The target is a DinB family protein from an unclassified Bacillus, possibly a single domain of it.

Target sequence: MENVIDGINRWIGFIPEEFNQMTEKELNHRPLTHKWSKKEILGHLCDSAVNNMNRFIKIQYEEQPYVIQSYNQDQWVLIQKYQDRPLDEVINLFCTLNKQIINIIANTPNDKLSNLCDIGNNQQQSLE

Starting nanobody sequence: QVQLQESGGGLVQAGGSLRLSCAASGSNVFLLDVGWYRQAPGKQRELVAHSVVDSPGKYADSVKGRFTISRDNAKNTVYLQMNSLKPEDTAVYYCNADVLPRGGTGTDYWGQGTQVTVSS

Modelled complex:
């Protein structure tokens, strides 16, 4: 679990540094009609963090094996309208949600860490 | 500054499998939205599969259940596992990626393509 926490901390440092260097035009540009802009991708990472928090909490008290529930990522990004939000708000949301994930992991009892690790590995592979 | 290099194409019989690879060159590159596209002779380039960071892959209907997109972020490499290949999968396959840090005026990069030929 320390490697997962270290990975999340690297993202919390990396994302603000890279995104703050971009212009509004660069942040909002969609390279192809089916692709998200960079700001929308960052917003999606916030949506992913919300859903991961839910999964990491529920796996600790629900019956095993826990079935990971998917969500409609395209609808979440559409509804959240990240293109219209100031970048600093989306960055702050990303960082805060991921810091809370770290806290949840750190407070997870040892006998439940393997369940959390299985879910986290699926999501961490996508993040890294 | 970033270059994408596809590999793994070739000739295979129908029902066979191939694994395409796309390696991204450049220091401090992270792949955000990666995808595979294909273009058959006389047809327009079409999306095969793409994946955004931590999302499950999204697939064209024609390849769902047969193709799997994956990535290895440590190697900056994207894969397309193609199973149960059909002659209609014959095409040049292209890798596309949107990356961090930003590069140039364009927001994504294309590879030069790798030929996949499926014989009946």

All structures and binding outcomes described here are computed predictions, and none has been measured.

The first candidate changes Phe30 to Leu in CDR1 and Pro101 to Glu in CDR3 (numbering sequentially along each chain), and it is favored by the calculation. Phe30 rests against target Trp11, Leu127 and Glu128, whereas the smaller leucine meets target Ile15. Position 101 only grazes the target before and after. Binder Val53 now reaches target Trp11 and binder Leu100 gains target Ile15 and Glu18, although hydrogen bonds to target Gln125 and Ser126 are lost. Removing the ring may let the loops settle against the hydrophobic helix, but this comparison cannot separate the mutations. Both are carried forward into the parent, the best design so far.

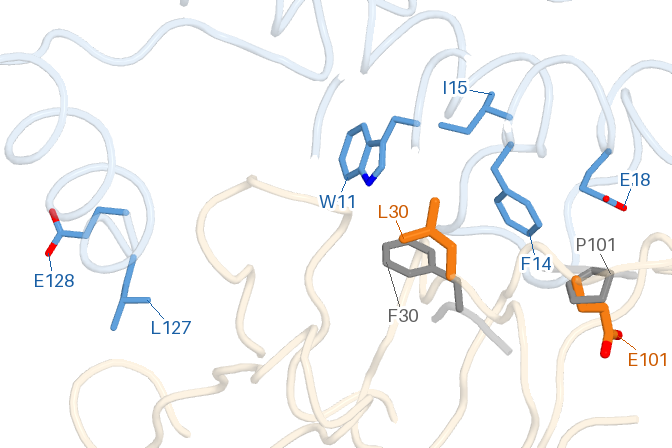
Phe30 to Leu and Pro101 to Glu near target Trp11, Ile15 and Glu18, with old side chains in gray, new ones in orange and target residues in blue. Each close-up shows one of several predicted models, with close polar atoms joined by dashes; a bond that most other predictions lack is treated as absent in the text.

Mutating Thr105 to Gly in CDR3 gives a candidate predicted to bind more tightly. Threonine brushes target Met22 and Glu26, and glycine is similarly marginal beside target Met22 and Lys38, so the contacts do not explain the gain. Glycine may allow a backbone shape that a branched side chain resists. This candidate becomes the parent.

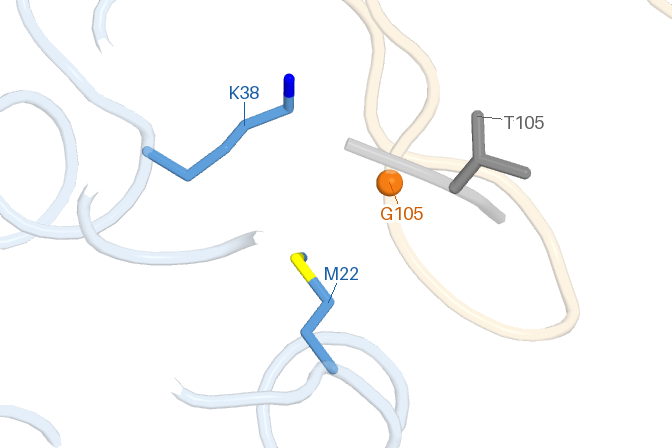
Thr105 to Gly beside target Met22 and Lys38, with the old binder laid onto the new pose.

In CDR2, Val53 to Ile is favored by the calculation. The residue keeps its contact with target Trp11 and its backbone hydrogen bond to target His44, while exchanging target Leu45 for Leu127. Binder Asp54 switches to a backbone hydrogen bond with that histidine, and binder Ser55 loses its bond to it. The extra carbon plausibly fills the space between target Trp11 and Leu127 better, and Ile53 joins the parent.

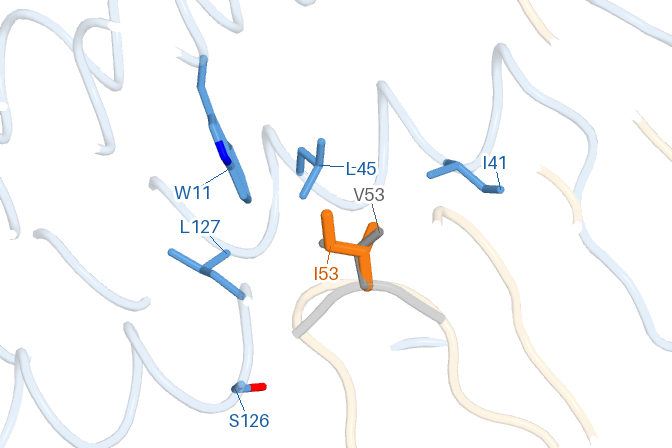
Val53 to Ile among target Trp11, Leu45 and Leu127.

With Leu32 to Phe in CDR1, the nanobody is predicted to bind more weakly. The ring retains leucine's contacts with target Lys38 and Ile41 and adds Phe19. However, binder Val52 leaves target Ile41, and binder Gly104 loses its backbone hydrogen bond to target Glu18, suggesting that the added bulk displaces neighboring loops. The parent keeps leucine.

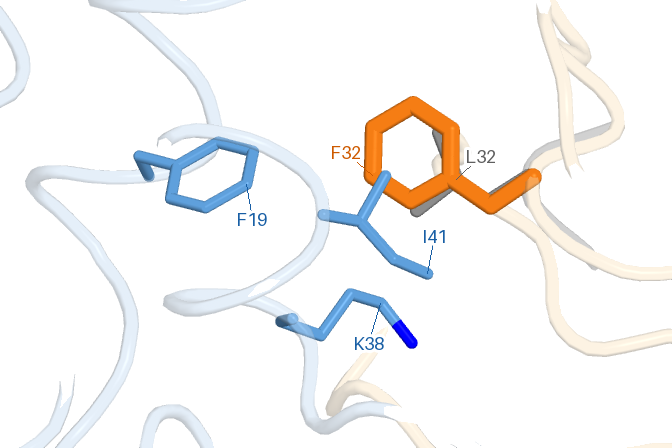
Binder Leu32 to Phe beside target Phe19, Lys38 and Ile41.

The calculation disfavors Thr107 to Gly in CDR3. Threonine only skims target Pro31 and Lys38, so little direct contact is at stake. Nearby, binder Gly106 loses its backbone hydrogen bond to target Lys38, and the salt bridge from binder Asp98 moves from target Lys35 to Lys38. Threonine may help to organize this stretch of the loop, and it is retained.

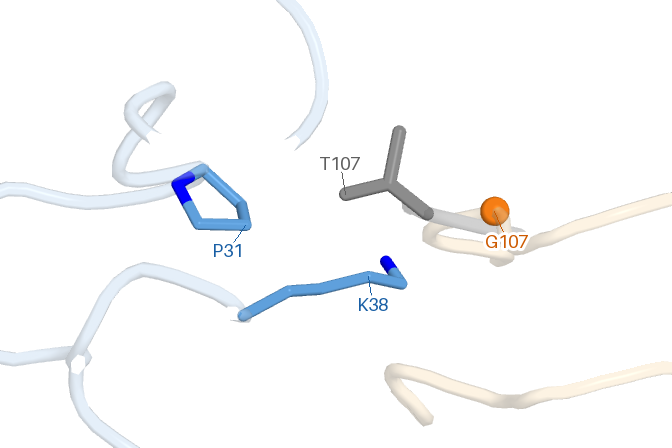
Thr107 to Gly near target Pro31 and Lys38.

Changing Val99 to Leu in CDR3 leaves predicted binding essentially unchanged. Either side chain makes only glancing contact with target Lys38. Some packing appears elsewhere, including binder Leu30 against target Phe14, but brings no evident benefit, and the mutation is not adopted.

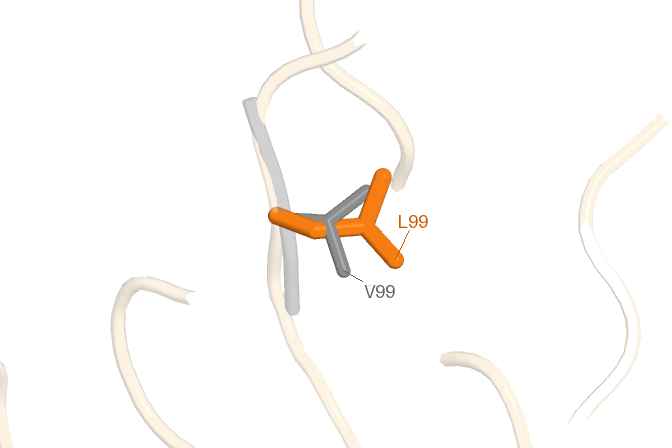
Val99 to Leu, with no target residue close enough to be drawn.

A candidate combining Thr107 to Gly with Asp108 to Asn is predicted to bind more weakly. Gly107 forms a backbone hydrogen bond to target Lys38, and Asn108 lies against target Pro31, where aspartate has no stable contact. In exchange, binder Gly104 and Gly106 lose their backbone bonds to target Glu18 and Lys38, respectively. Because Gly107 is disfavored alone, the decline cannot be assigned to Asn108. Neither is kept.

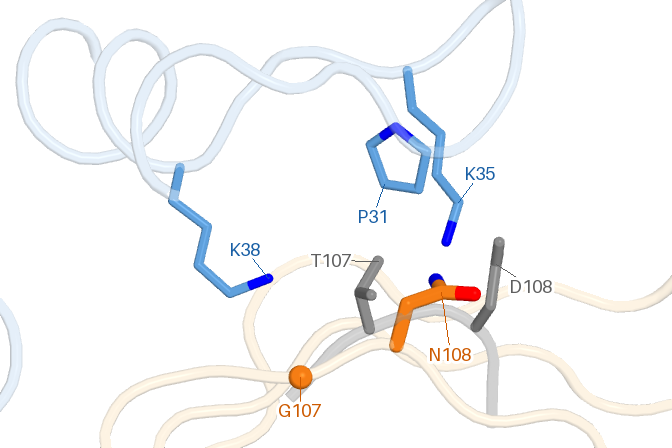
Thr107 to Gly and Asp108 to Asn near target Pro31, Lys35 and Lys38.

Binder Leu32 to Asp is strongly disfavored by the calculation. The complex cannot be modelled with confidence, so there are no new contacts to interpret. Leucine lies against target Lys38 and Ile41, and a short, charged side chain probably sacrifices that packing while being costly to remove from water. The parent stands.

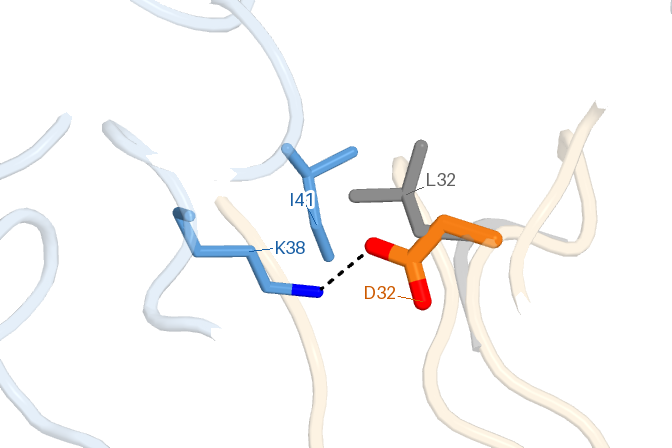
Binder Leu32 to Asp with target Lys38 and Ile41.

The calculation is indifferent to Asn28 to Gly in CDR1. Both residues sit at the fringe of the interface, scarcely reaching target Phe14, so the side chain appears to contribute little. Binder Ile53 and Asp54 gain contact with target Leu45 without evident advantage, and Asn28 stays.

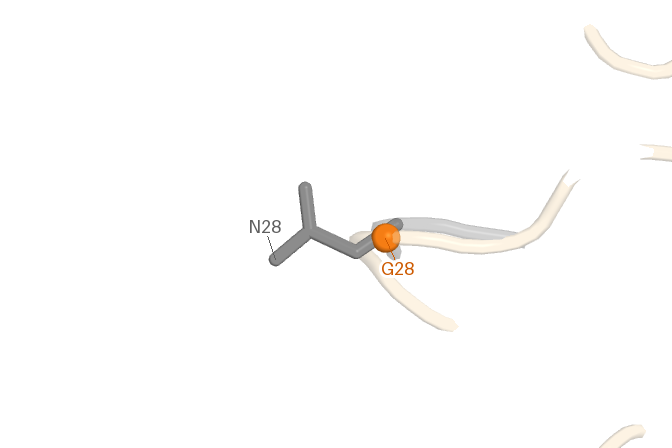
Asn28 to Gly, with no target residue near enough to be shown.

When Ile53 is mutated to Leu, the candidate is predicted to bind much more weakly. Leucine settles on target Leu45, giving up target Trp11 and Leu127 and the backbone hydrogen bond to target His44. Binder Asp54 and Ser55 recover their earlier hydrogen bonds to that histidine, which evidently do not compensate. Since the two side chains are isomers, shape is the likely cause: isoleucine, like valine, branches next to the backbone, whereas leucine branches farther out. Isoleucine is retained.

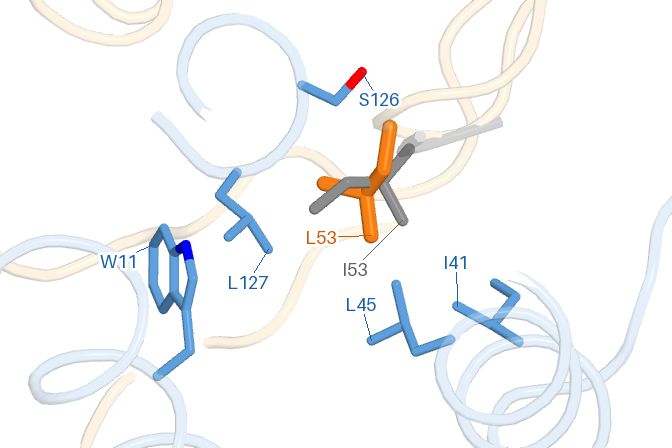
Ile53 to Leu among target Trp11, Leu45 and Leu127.

Reverting Leu30 to Phe is heavily disfavored by the calculation. The residue leaves target Ile15 and returns to target Trp11, Leu127 and Glu128, while binder Ile53 loses both its packing against Trp11 and its backbone bond to target His44. The ring seems to compete with CDR2 for the same surface. As Glu101 is still present, this candidate isolates the value of Leu30, which remains in the parent.

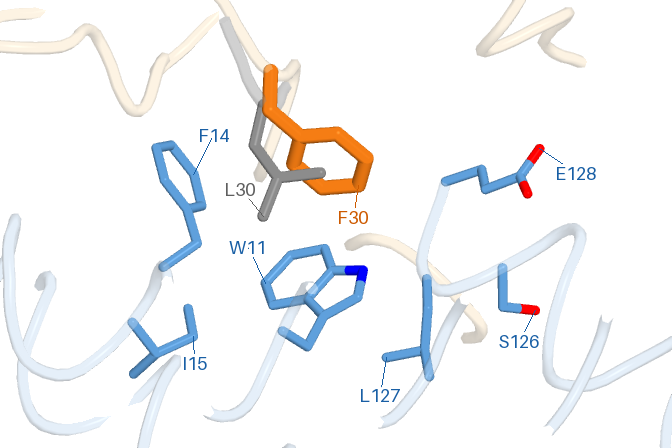
Leu30 to Phe near target Trp11, Ile15, Leu127 and Glu128.

A candidate carrying binder Leu32 to Glu is predicted to bind more weakly. Glutamate preserves the contacts with target Lys38 and Ile41 and adds a salt bridge to the lysine, but binder Val52 loses target Ile41 and binder Ser55 loses its hydrogen bond to target Gln73. Its longer chain may explain why it is tolerated better than aspartate, yet the charge pair does not make it a match for leucine. The mutation is dropped.

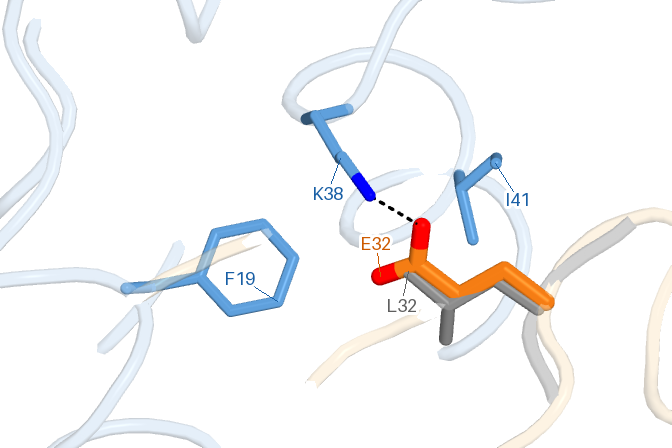
Binder Leu32 to Glu beside target Phe19, Lys38 and Ile41.

Gly103 to Ile in CDR3 is disfavored by the calculation. Glycine makes a backbone hydrogen bond to target Glu18, whereas isoleucine finds no lasting contact, and binder Gly104 loses its bond to the same glutamate. A bulky, branched residue probably hinders the turn that presents this backbone to the target, and the parent keeps glycine.

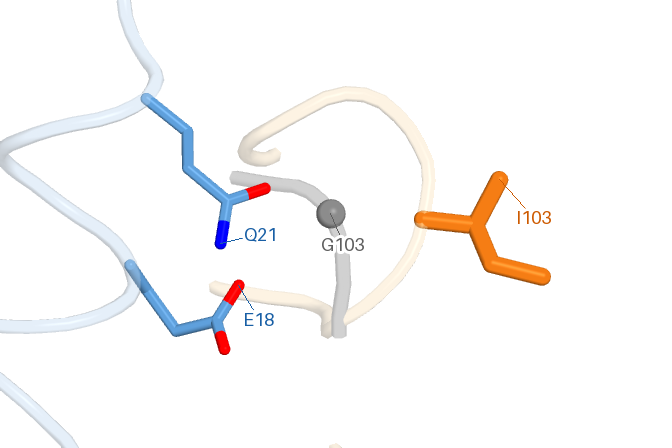
Gly103 to Ile near target Glu18 and Gln21.

Mutating Asp33 to Asn in CDR1 yields a candidate predicted to bind far more weakly. Both residues lie against target Lys35, and the loss of packing between binder Tyr37 and target Leu32 hardly explains so large an effect. The negative charge may matter beside the lysine, even though Asp33 forms no salt bridge in the parent. Aspartate is kept.

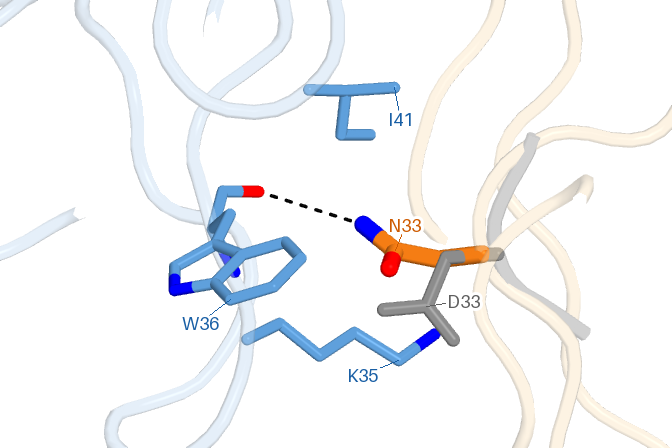
Asp33 to Asn beside target Lys35, Trp36 and Ile41.

Together, Asn28 to Gly and Thr107 to Gly are neither favored nor disfavored by the calculation. Both positions remain peripheral. As with Gly107 alone, binder Asp98 shifts from target Lys35 to Lys38 and binder Gly106 loses its backbone bond, so this rearrangement is not always costly. The contacts do not reveal why the pair is tolerated, and the parent is unchanged.

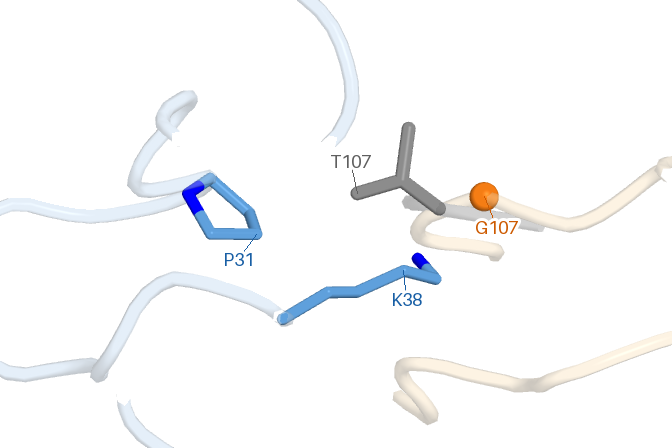
Thr107 to Gly in the paired candidate, near target Pro31 and Lys38.

The calculation strongly disfavors Ile53 to Val combined with Asp98 to Gly. Valine touches target Trp11, Leu45 and Leu127 but lacks the backbone bond to target His44. Gly98 gives up the packing against target Pro31 and the salt bridge to target Lys35, which pairs with binder Asp33 instead. Valine is already the less favored residue at position 53, and the lost charge may add to the penalty, but its share is not isolated. Neither mutation is carried forward.

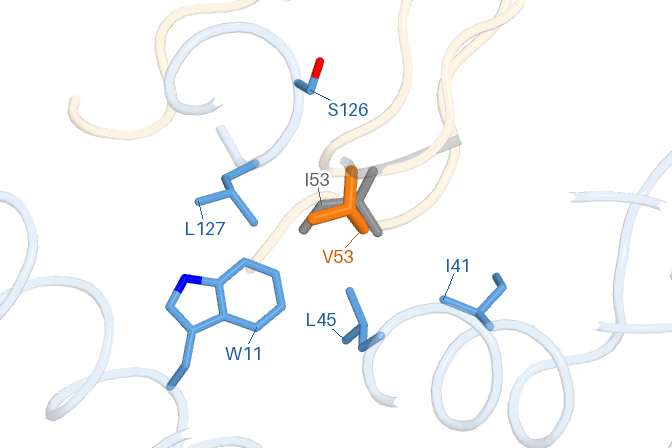
Ile53 to Val among target Trp11, Leu45 and Leu127.

With Asp33 to Asn and Val52 to Tyr, the nanobody is predicted to bind more weakly. Asn33 draws away from target Lys35, while Tyr52 keeps valine's contacts with target Trp36 and Ile41 and adds a hydrogen bond to the Trp36 backbone. Binder His50, Ser55 and Gly104 lose their interactions with target His34, Gln73 and Glu18, respectively. The decline is milder than for Asn33 alone, so tyrosine may partly compensate, but it is not tested by itself. The pair is set aside.

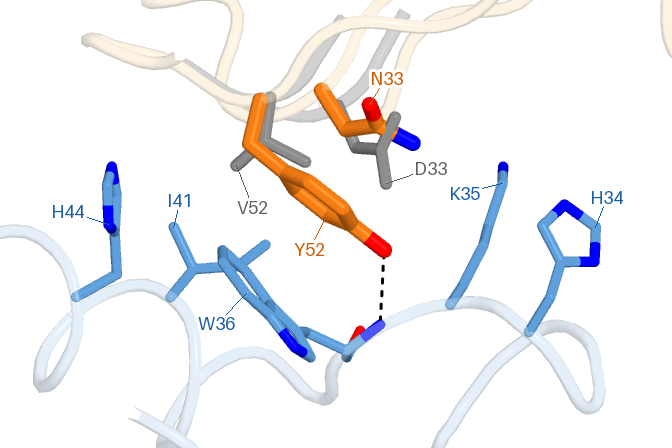
Val52 to Tyr and Asp33 to Asn near target His34, Lys35, Trp36 and Ile41.

The best design overall carries Phe30 to Leu, Val53 to Ile, Pro101 to Glu and Thr105 to Gly. It is predicted to bind much more tightly than the starting nanobody, and its interface is modelled with moderate confidence.

Final sequence: QVQLQESGGGLVQAGGSLRLSCAASGSNVLLLDVGWYRQAPGKQRELVAHSVIDSPGKYADSVKGRFTISRDNAKNTVYLQMNSLKPEDTAVYYCNADVLERGGGGTDYWGQGTQVTVSS

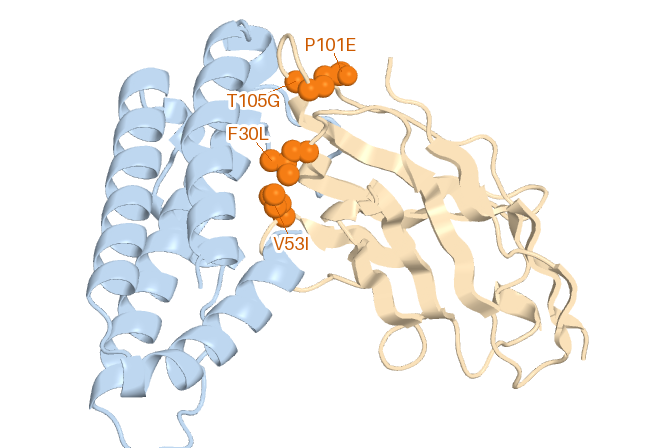
The whole final complex, with the target in pale blue, the binder in pale orange and the side chains that differ from the start as orange spheres.

Against this target, the predictions favor aliphatic side chains of particular shapes: binder Leu30 on target Ile15, binder Leu32 on target Lys38 and Ile41, and binder Ile53 on target Trp11 and Leu127. They favor an acidic residue at binder position 33 beside target Lys35, and less certainly at position 98. In CDR3 they favor glycine at positions 103 and 105, in a loop whose backbone bonds to target Glu18 and Lys38. Binder Leu100 on target Phe14, Ile15 and Phe19, binder Tyr37 on target His34 and binder Lys58 paired with target Asp74 also support the modelled interface, although no mutation tests them. The changes to avoid, according to the predictions, are phenylalanine at binder position 30 or 32, an acid at 32, leucine at 53, loss of the charge at 33 and bulk at 103. Several of these add a contact yet are still disfavored, apparently because they cost neighboring residues their own.